# Tuning a minibinder against a DNA methyltransferase

The target was methylated-DNA--protein-cysteine methyltransferase from Thermotogota.

Target sequence: MDCGFVSTKIGFVSVYVERGAVTRIEFAKKCEGKVSSEILKQLEQYFEGKRKTLDFPVRFSGTEFQKKVWNELRKIPYGKTVSYGELARKLNTSPRAIGQALKANPLPVYFPCHRVVAKGSIGGFSGGLEWKKMLLELERCNL

Starting binder: QNNMSKEAEERLRKIFKKAGYSEKEIEEIVSVVDKPDEAEAEFGFDILQEELELKPGMEELIAELKKLRKEFLQ

Backbone model:
Amino acid sequence: MDCGFVSTKIGFVSVYVERGAVTRIEFAKKCEGKVSSEILKQLEQYFEGKRKTLDFPVRFSGTEFQKKVWNELRKIPYGKTVSYGELARKLNTSPRAIGQALKANPLPVYFPCHRVVAKGSIGGFSGGLEWKKMLLELERCNL
Amino acid sequence: QNNMSKEAEERLRKIFKKAGYSEKEIEEIVSVVDKPDEAEAEFGFDILQEELELKPGMEELIAELKKLRKEFLQ
């Protein structure tokens, strides 16, 4: 299994690669292995606040609806947020369906599900709220 | 064991029945908040509040949901 990790101020982030493409990103995990230096460099630069866009190759699976939601996430600008309701309205679906699709995101940060928040609160995050808060603060501070 | 009592669940069901949701939809709605993990339940309530906020005229039901949320979640 090809994997690697980057350090952040609150822990490690692991990246998993198959045939040159990232297939999974996980918070609070350290996987020691060999991964392209370009993939690790992009993640390091992102968590240092020096990069706003990740464009390394990815490979992921999901339902057509999940992929539609995840691809829509990449249209939310760095340092900006939208609500579950706003995204649901845009995609002609329910906030419940949006929430389920975001929970299933295999590539957080690359598909920036942390940029979807509830009205008046941070909302949920499969990696845990500490990580969501860090990602939002990182982006807000490096606009 | 989950944190939602039978009384809280019945209140939740009544809110969404008044909001016009079907019995099948209400089962899914209950499952969204009936979580043993507090952070997941909190997320579920965020989602349900957004559900009602998308519909016109739901102010009283939103207030009832917020009250239930406060009682169910610290």
């Amino acid at each position: 299994m090809d994997c690697g990790f980057v350090s952040t101020k609150i822990g490690f982030v692991s990246v998993y690669v198959e045939r040159g493409a990232v297939t999974r990103i996980e918070f609070a995990k350290k996987c020691e292995g060999k991964v392209s230096s370009e993939i690790l460099k992009q993640l390091e630069q992102y968590f240092e606040g020096k990069r706003k866009t990740l464009d390394f190759p990815v490979r992921f699976s999901g339902t057509e609806f999940q992929k539609k939601v995840w691809n829509e996430l990449r249209k939310i600008p760095y340092g900006k947020t939208v609500s579950y309701g706003e995204l649901a309205r845009k995609l002609n679906t329910s906030p419940r369906a949006i929430g389920q699709a975001l929970k299933a995101n295999p590539l957080p940060v690359y598909f920036p599900c942390h940029r979807v928040v509830a009205k008046g609160s941070i909302g949920g995050f499969s990696g845990g709220l500490e990580w969501k808060k860090m990602l939002l603060e990182l982006e807000r501070c490096n606009l | 064991q989950n944190n939602m009592s039978k009384e809280a669940e019945e209140r939740l069901r009544k809110i969404f029945k008044k909001a016009g949701y079907s019995e099948k939809e209400i089962e899914e709605i209950v499952s969204v908040v009936d979580k043993p993990d507090e952070a997941e339940a909190e997320f579920g309530f965020d989602i349900l509040q957004e559900e009602l906020e998308l519909k016109p005229g739901m102010e009283e039901l939103i207030a009832e949901l917020k009250k239930l949320r406060k009682e169910f979640l610290q």

Every structure and binding effect described here was computed, not measured.

## The binder's third helix

The first mutant carried I47L, in the binder's third helix, where isoleucine had rested against target Y84, P95 and R96. What followed was better predicted binding, and the mutant became the template, the best design so far and the base for further substitutions. Leucine kept the same partners. Binder F43 traded target G99 for G123, while binder E40 lost a salt bridge to target K103 and binder E51 a hydrogen bond to target R96. Leucine branches farther from the backbone and may have fitted more comfortably.

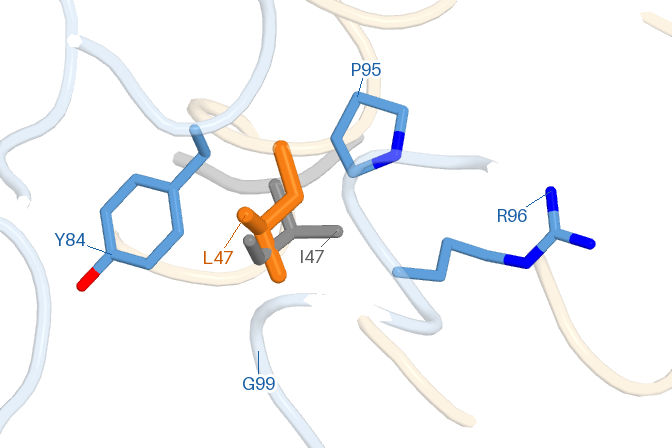
I47L beside target Y84, P95 and R96, with the old side chain gray, the new one orange and target residues blue. Here and below, any dashes link polar atoms that lie close in one sampled model; only those that persist from model to model count as bonds in the text.

D46Q and L54Q came next. Binder D46 had touched target A118 and hydrogen-bonded to S121, while binder L54 had covered target G85, R89 and P95. Predicted binding deteriorated against the template. Q46 kept the hydrogen bond but lost A118; Q54 bonded to the G85 backbone but lost R89. The added polar contact perhaps failed to repay the lost packing.

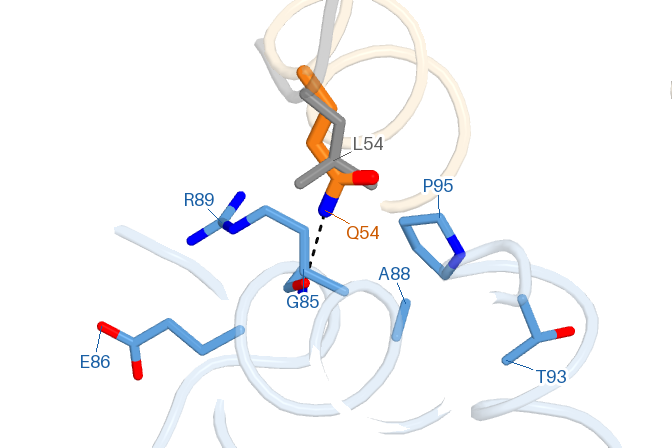
L54Q near target G85, R89 and P95.

L47F and E51L replaced the leucine lying against target Y84, P95 and R96, and a glutamate that touched P95 and formed a salt bridge with R96. Together they sharply decreased predicted affinity, leaving no reliable bound structure. Crowding by the ring, loss of the charge pair, or both could have been responsible.

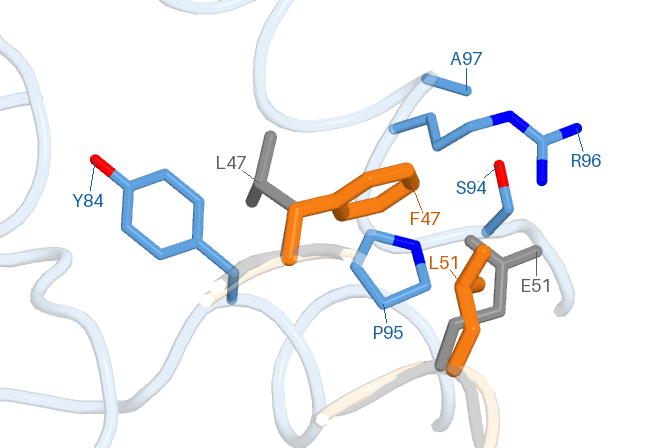
L47F and E51L overlaid on the template's pose, near target Y84, P95 and R96.

## The periphery and the patch around target Y84

The binder was then changed by Y21F, in a loop grazing target R96, and F72V, at a fourth-helix site with no lasting target contact. The result was enhanced predicted binding, and both were kept. Neither residue gained a partner, although binder E25 formed a salt bridge with R96 and binder E51 regained its bond to that residue's backbone. Any benefit was probably indirect.

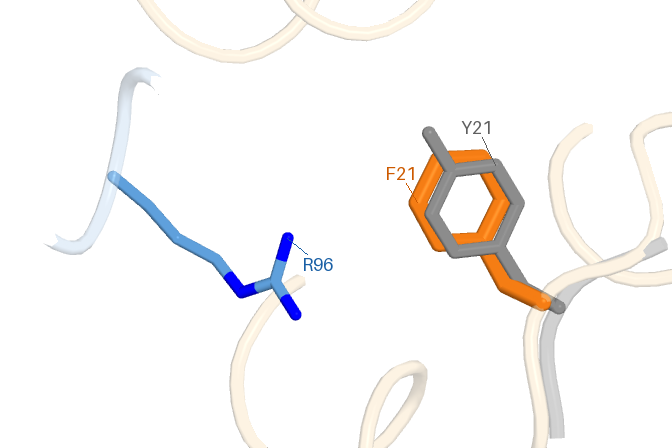
Y21F near target R96.

Another mutant combined I29A, F43E and L54E. Binder I29 had brushed target R96, binder F43 had lain on target Y84, G123 and G124, and binder L54 on target G85, R89 and P95. Modelled binding fell far below the template's, with no convincing placement. Glycines leave backbone exposed for nonpolar groups to cover, so the new charges may have been costly, though no substitution was tested alone.

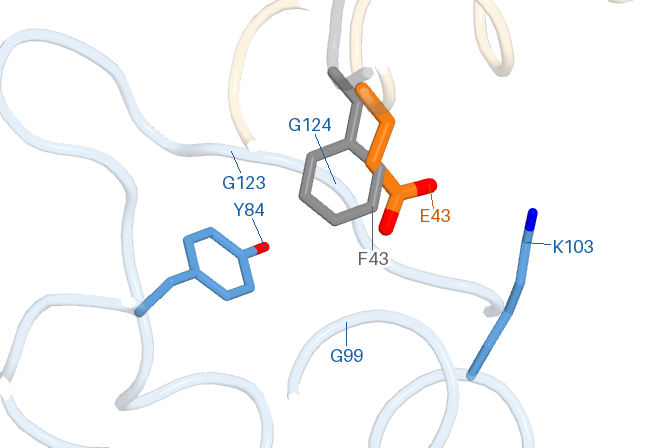
F43E among target Y84, G99, G123 and G124.

F43E appeared again with E51Y and V72F. These removed the ring on target Y84 and the glutamate holding target R96, and restored a phenylalanine outside the interface. The combination greatly lowered predicted affinity, and no trustworthy complex emerged. Either interface loss might have been enough.

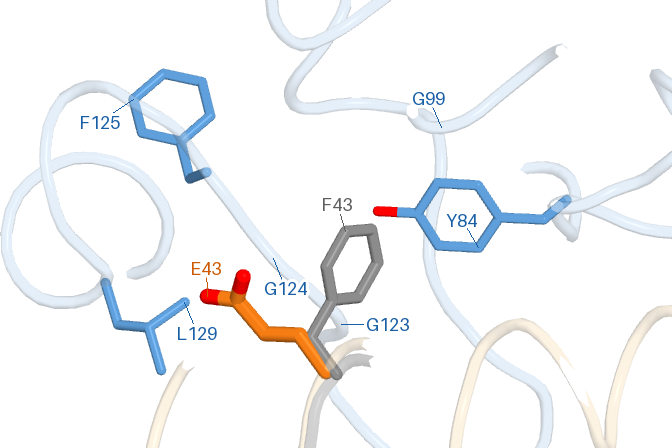
F43E overlaid on the template's pose, near target Y84, G123 and G124.

## The rim at target K119

D37E, E53D and L73F altered the binder's outskirts: E53 had only skimmed target K119, and the other two had no regular partners. What followed was a gain in predicted binding, making this the template. D53 still only skimmed K119, and binder E50 lost a hydrogen bond to target S83 and packing against G85. The contacts did not explain the gain.

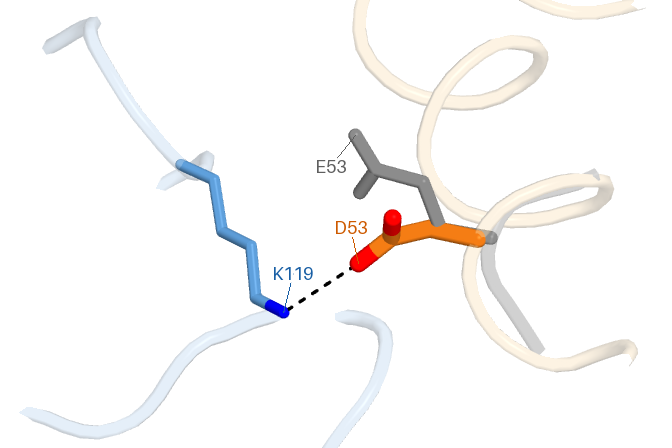
E53D beside target K119.

K35E, D53Y and A63K replaced that aspartate and two binder residues lacking steady target contacts. Predicted binding improved over the template, and all three were carried forward. Y53 settled against target K119 and E35 lightly touched target K103. Binder E50 shifted its packing from target K119 to Y84, while binder I29 and L47 lost packing on target R96 and P95, respectively. A ring along the lysine's hydrocarbon stem could have helped, as could a negative charge near K103.

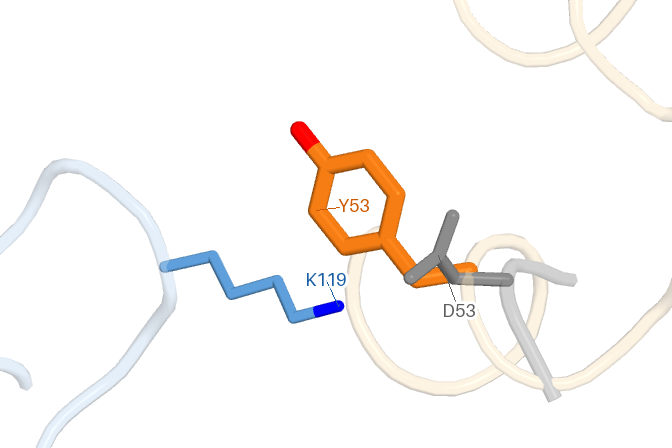
D53Y beside target K119.

## The center, around target G85, P95 and R96

E51I and Y53F took away the binder's carboxylate holding target R96 and the hydroxyl of its ring on target K119. The pair decreased predicted affinity steeply, and the binder could not be placed with confidence. Since phenylalanine preserved the ring, the glutamate seemed the likelier loss.

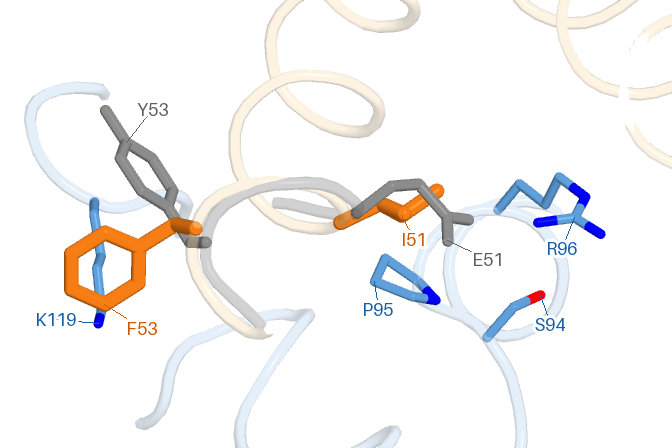
E51I and Y53F overlaid on the template's pose, near target P95, R96 and K119.

The binder was next changed by E50T alone. The glutamate had nestled against target Y84, P95 and A118 and hydrogen-bonded to the backbones of G85 and K119. The predicted consequence was severely impaired binding, without a dependable pose. Threonine was probably too short to bridge those backbone sites.

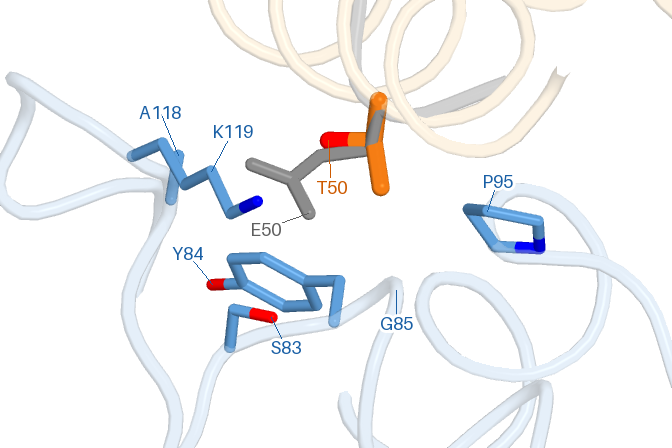
E50T overlaid on the template's pose, near target Y84, G85 and K119.

L47I restored the binder's original residue where leucine now touched target Y84 and G99. Computed binding deteriorated greatly against the template. Isoleucine kept both partners and added target P95 and R96, but binder F43 lost target G123. This mirrored the first mutant, suggesting that leucine's shape helped seat the neighboring ring. Touching more residues did not guarantee a better prediction.

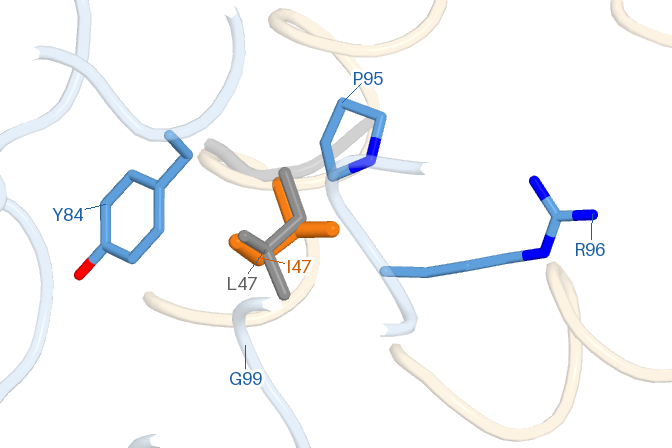
L47I among target Y84, P95, R96 and G99.

E51K reversed the charge of the binder residue that lay against target P95 and held both the side chain and backbone of R96. This single change drastically reduced predicted affinity and left no credible complex. Lysine cannot accept the backbone hydrogen bond, and it likely repelled the arginine too.

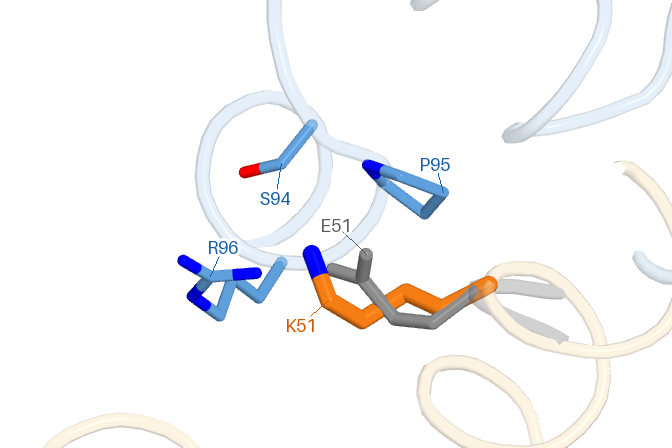
E51K overlaid on the template's pose, near target S94, P95 and R96.

## Across the site, from target R89 to G124

E25D, F43T and L54N arrived together. Binder E25 had grazed target R96, binder F43 had spanned target Y84, G99, G123 and G124, and binder L54 had covered target G85, R89 and P95. What followed was weaker predicted binding. D25 made a salt bridge with R96, and N54 hydrogen-bonded to G85 and R89 but lost P95. T43 reached only G124. As with the earlier glutamines, new polar bonds apparently could not offset lost nonpolar packing.

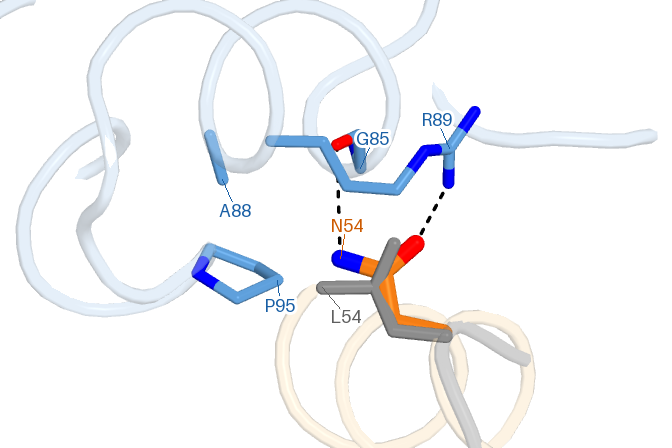
L54N near target G85, R89 and P95.

E51V, L54Y and M58N replaced the binder's glutamate on target R96, its leucine over target G85, R89 and P95, and a loop methionine with no stable partner. Predicted binding dropped far below the template's, and the bound arrangement was uncertain. This matched every other mutant lacking E51, although the bulky tyrosine may also have contributed.

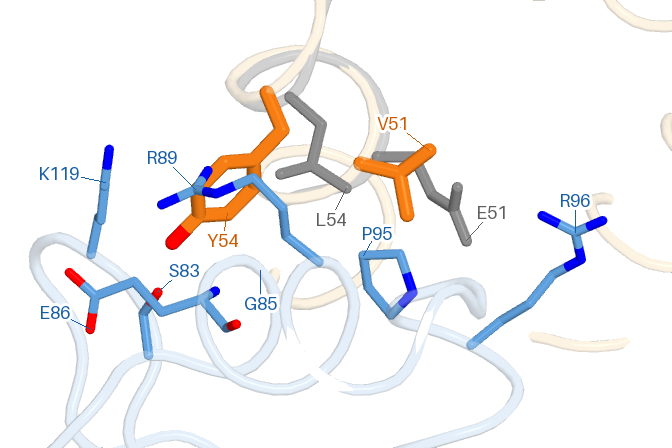
L54Y and E51V overlaid on the template's pose, near target G85, R89, P95 and R96.

E50M put a long, nonpolar side chain where the binder's glutamate had linked the backbones of target G85 and K119. The change strongly decreased predicted affinity, giving no reliable pose. Methionine had the reach that threonine lacked, so the carboxylate's ability to accept hydrogen bonds was probably what both were missing.

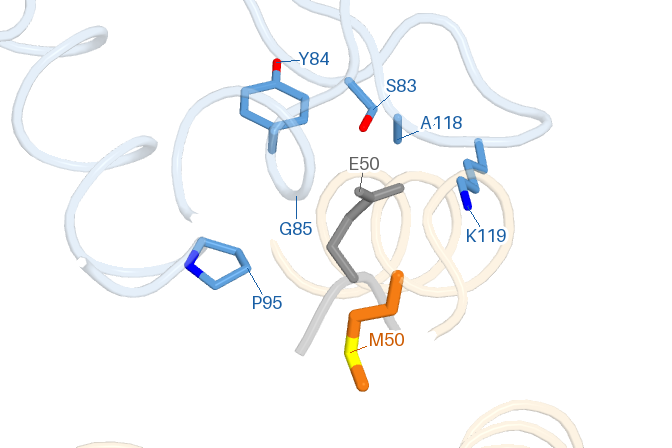
E50M overlaid on the template's pose, near target Y84, G85 and K119.

E25V and F43V placed valines at the binder's glancing contact with target R96 and its broad contact with target Y84 and the nearby glycines. The outcome was a large loss of predicted binding, with no well-defined complex. Valine likely covered too little of the ring's patch, though removing an acid near R96 may have added to the cost.

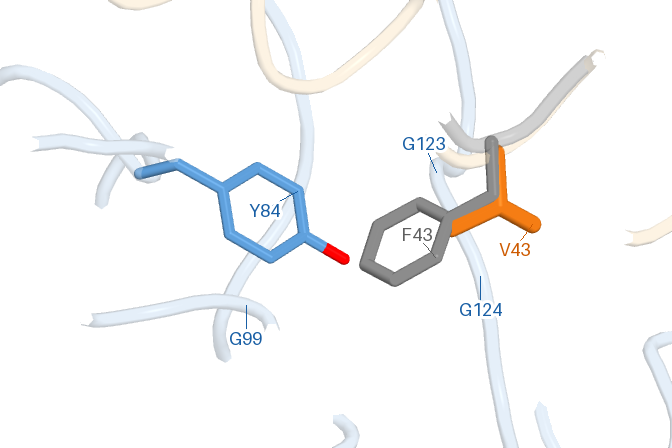
F43V overlaid on the template's pose, near target Y84, G99, G123 and G124.

## The whole interface

The best design was the template established by K35E, D53Y and A63K, and it was predicted to bind far better than the starting binder. Relative to that start, it carried Y21F, K35E, D37E, I47L, E53Y, A63K, F72V and L73F.

Final binder: QNNMSKEAEERLRKIFKKAGFSEKEIEEIVSVVDEPEEAEAEFGFDLLQEELYLKPGMEELIKELKKLRKEVFQ

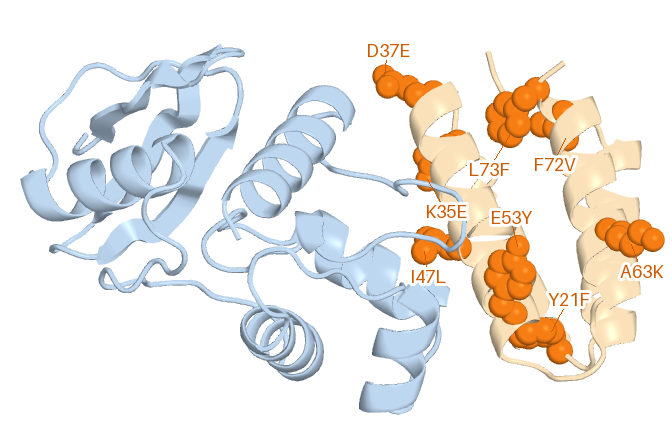
The final complex, with the target pale blue, the binder pale orange and side chains differing from the start as orange spheres.

The predictions favored a binder whose third helix presented two glutamates: E50 for the backbones of target G85 and K119, and E51 for target R96. Around them, they favored nonpolar packing, with leucine rather than isoleucine at binder position 47. Mutants with several substitutions also pointed to phenylalanine at 43 over target Y84 and the glycines, leucine at 54 against target P95, and possibly tyrosine at 53 along target K119.

Other binder contacts went untested: E28 and V32 met target R96, and E40 paired with target K103. Binder D46, which bonded to target S121, was changed only alongside L54.

The predictions argued against replacing either central glutamate, putting small or charged residues at binder position 43, or trading the packing of L54 for extra hydrogen bonds.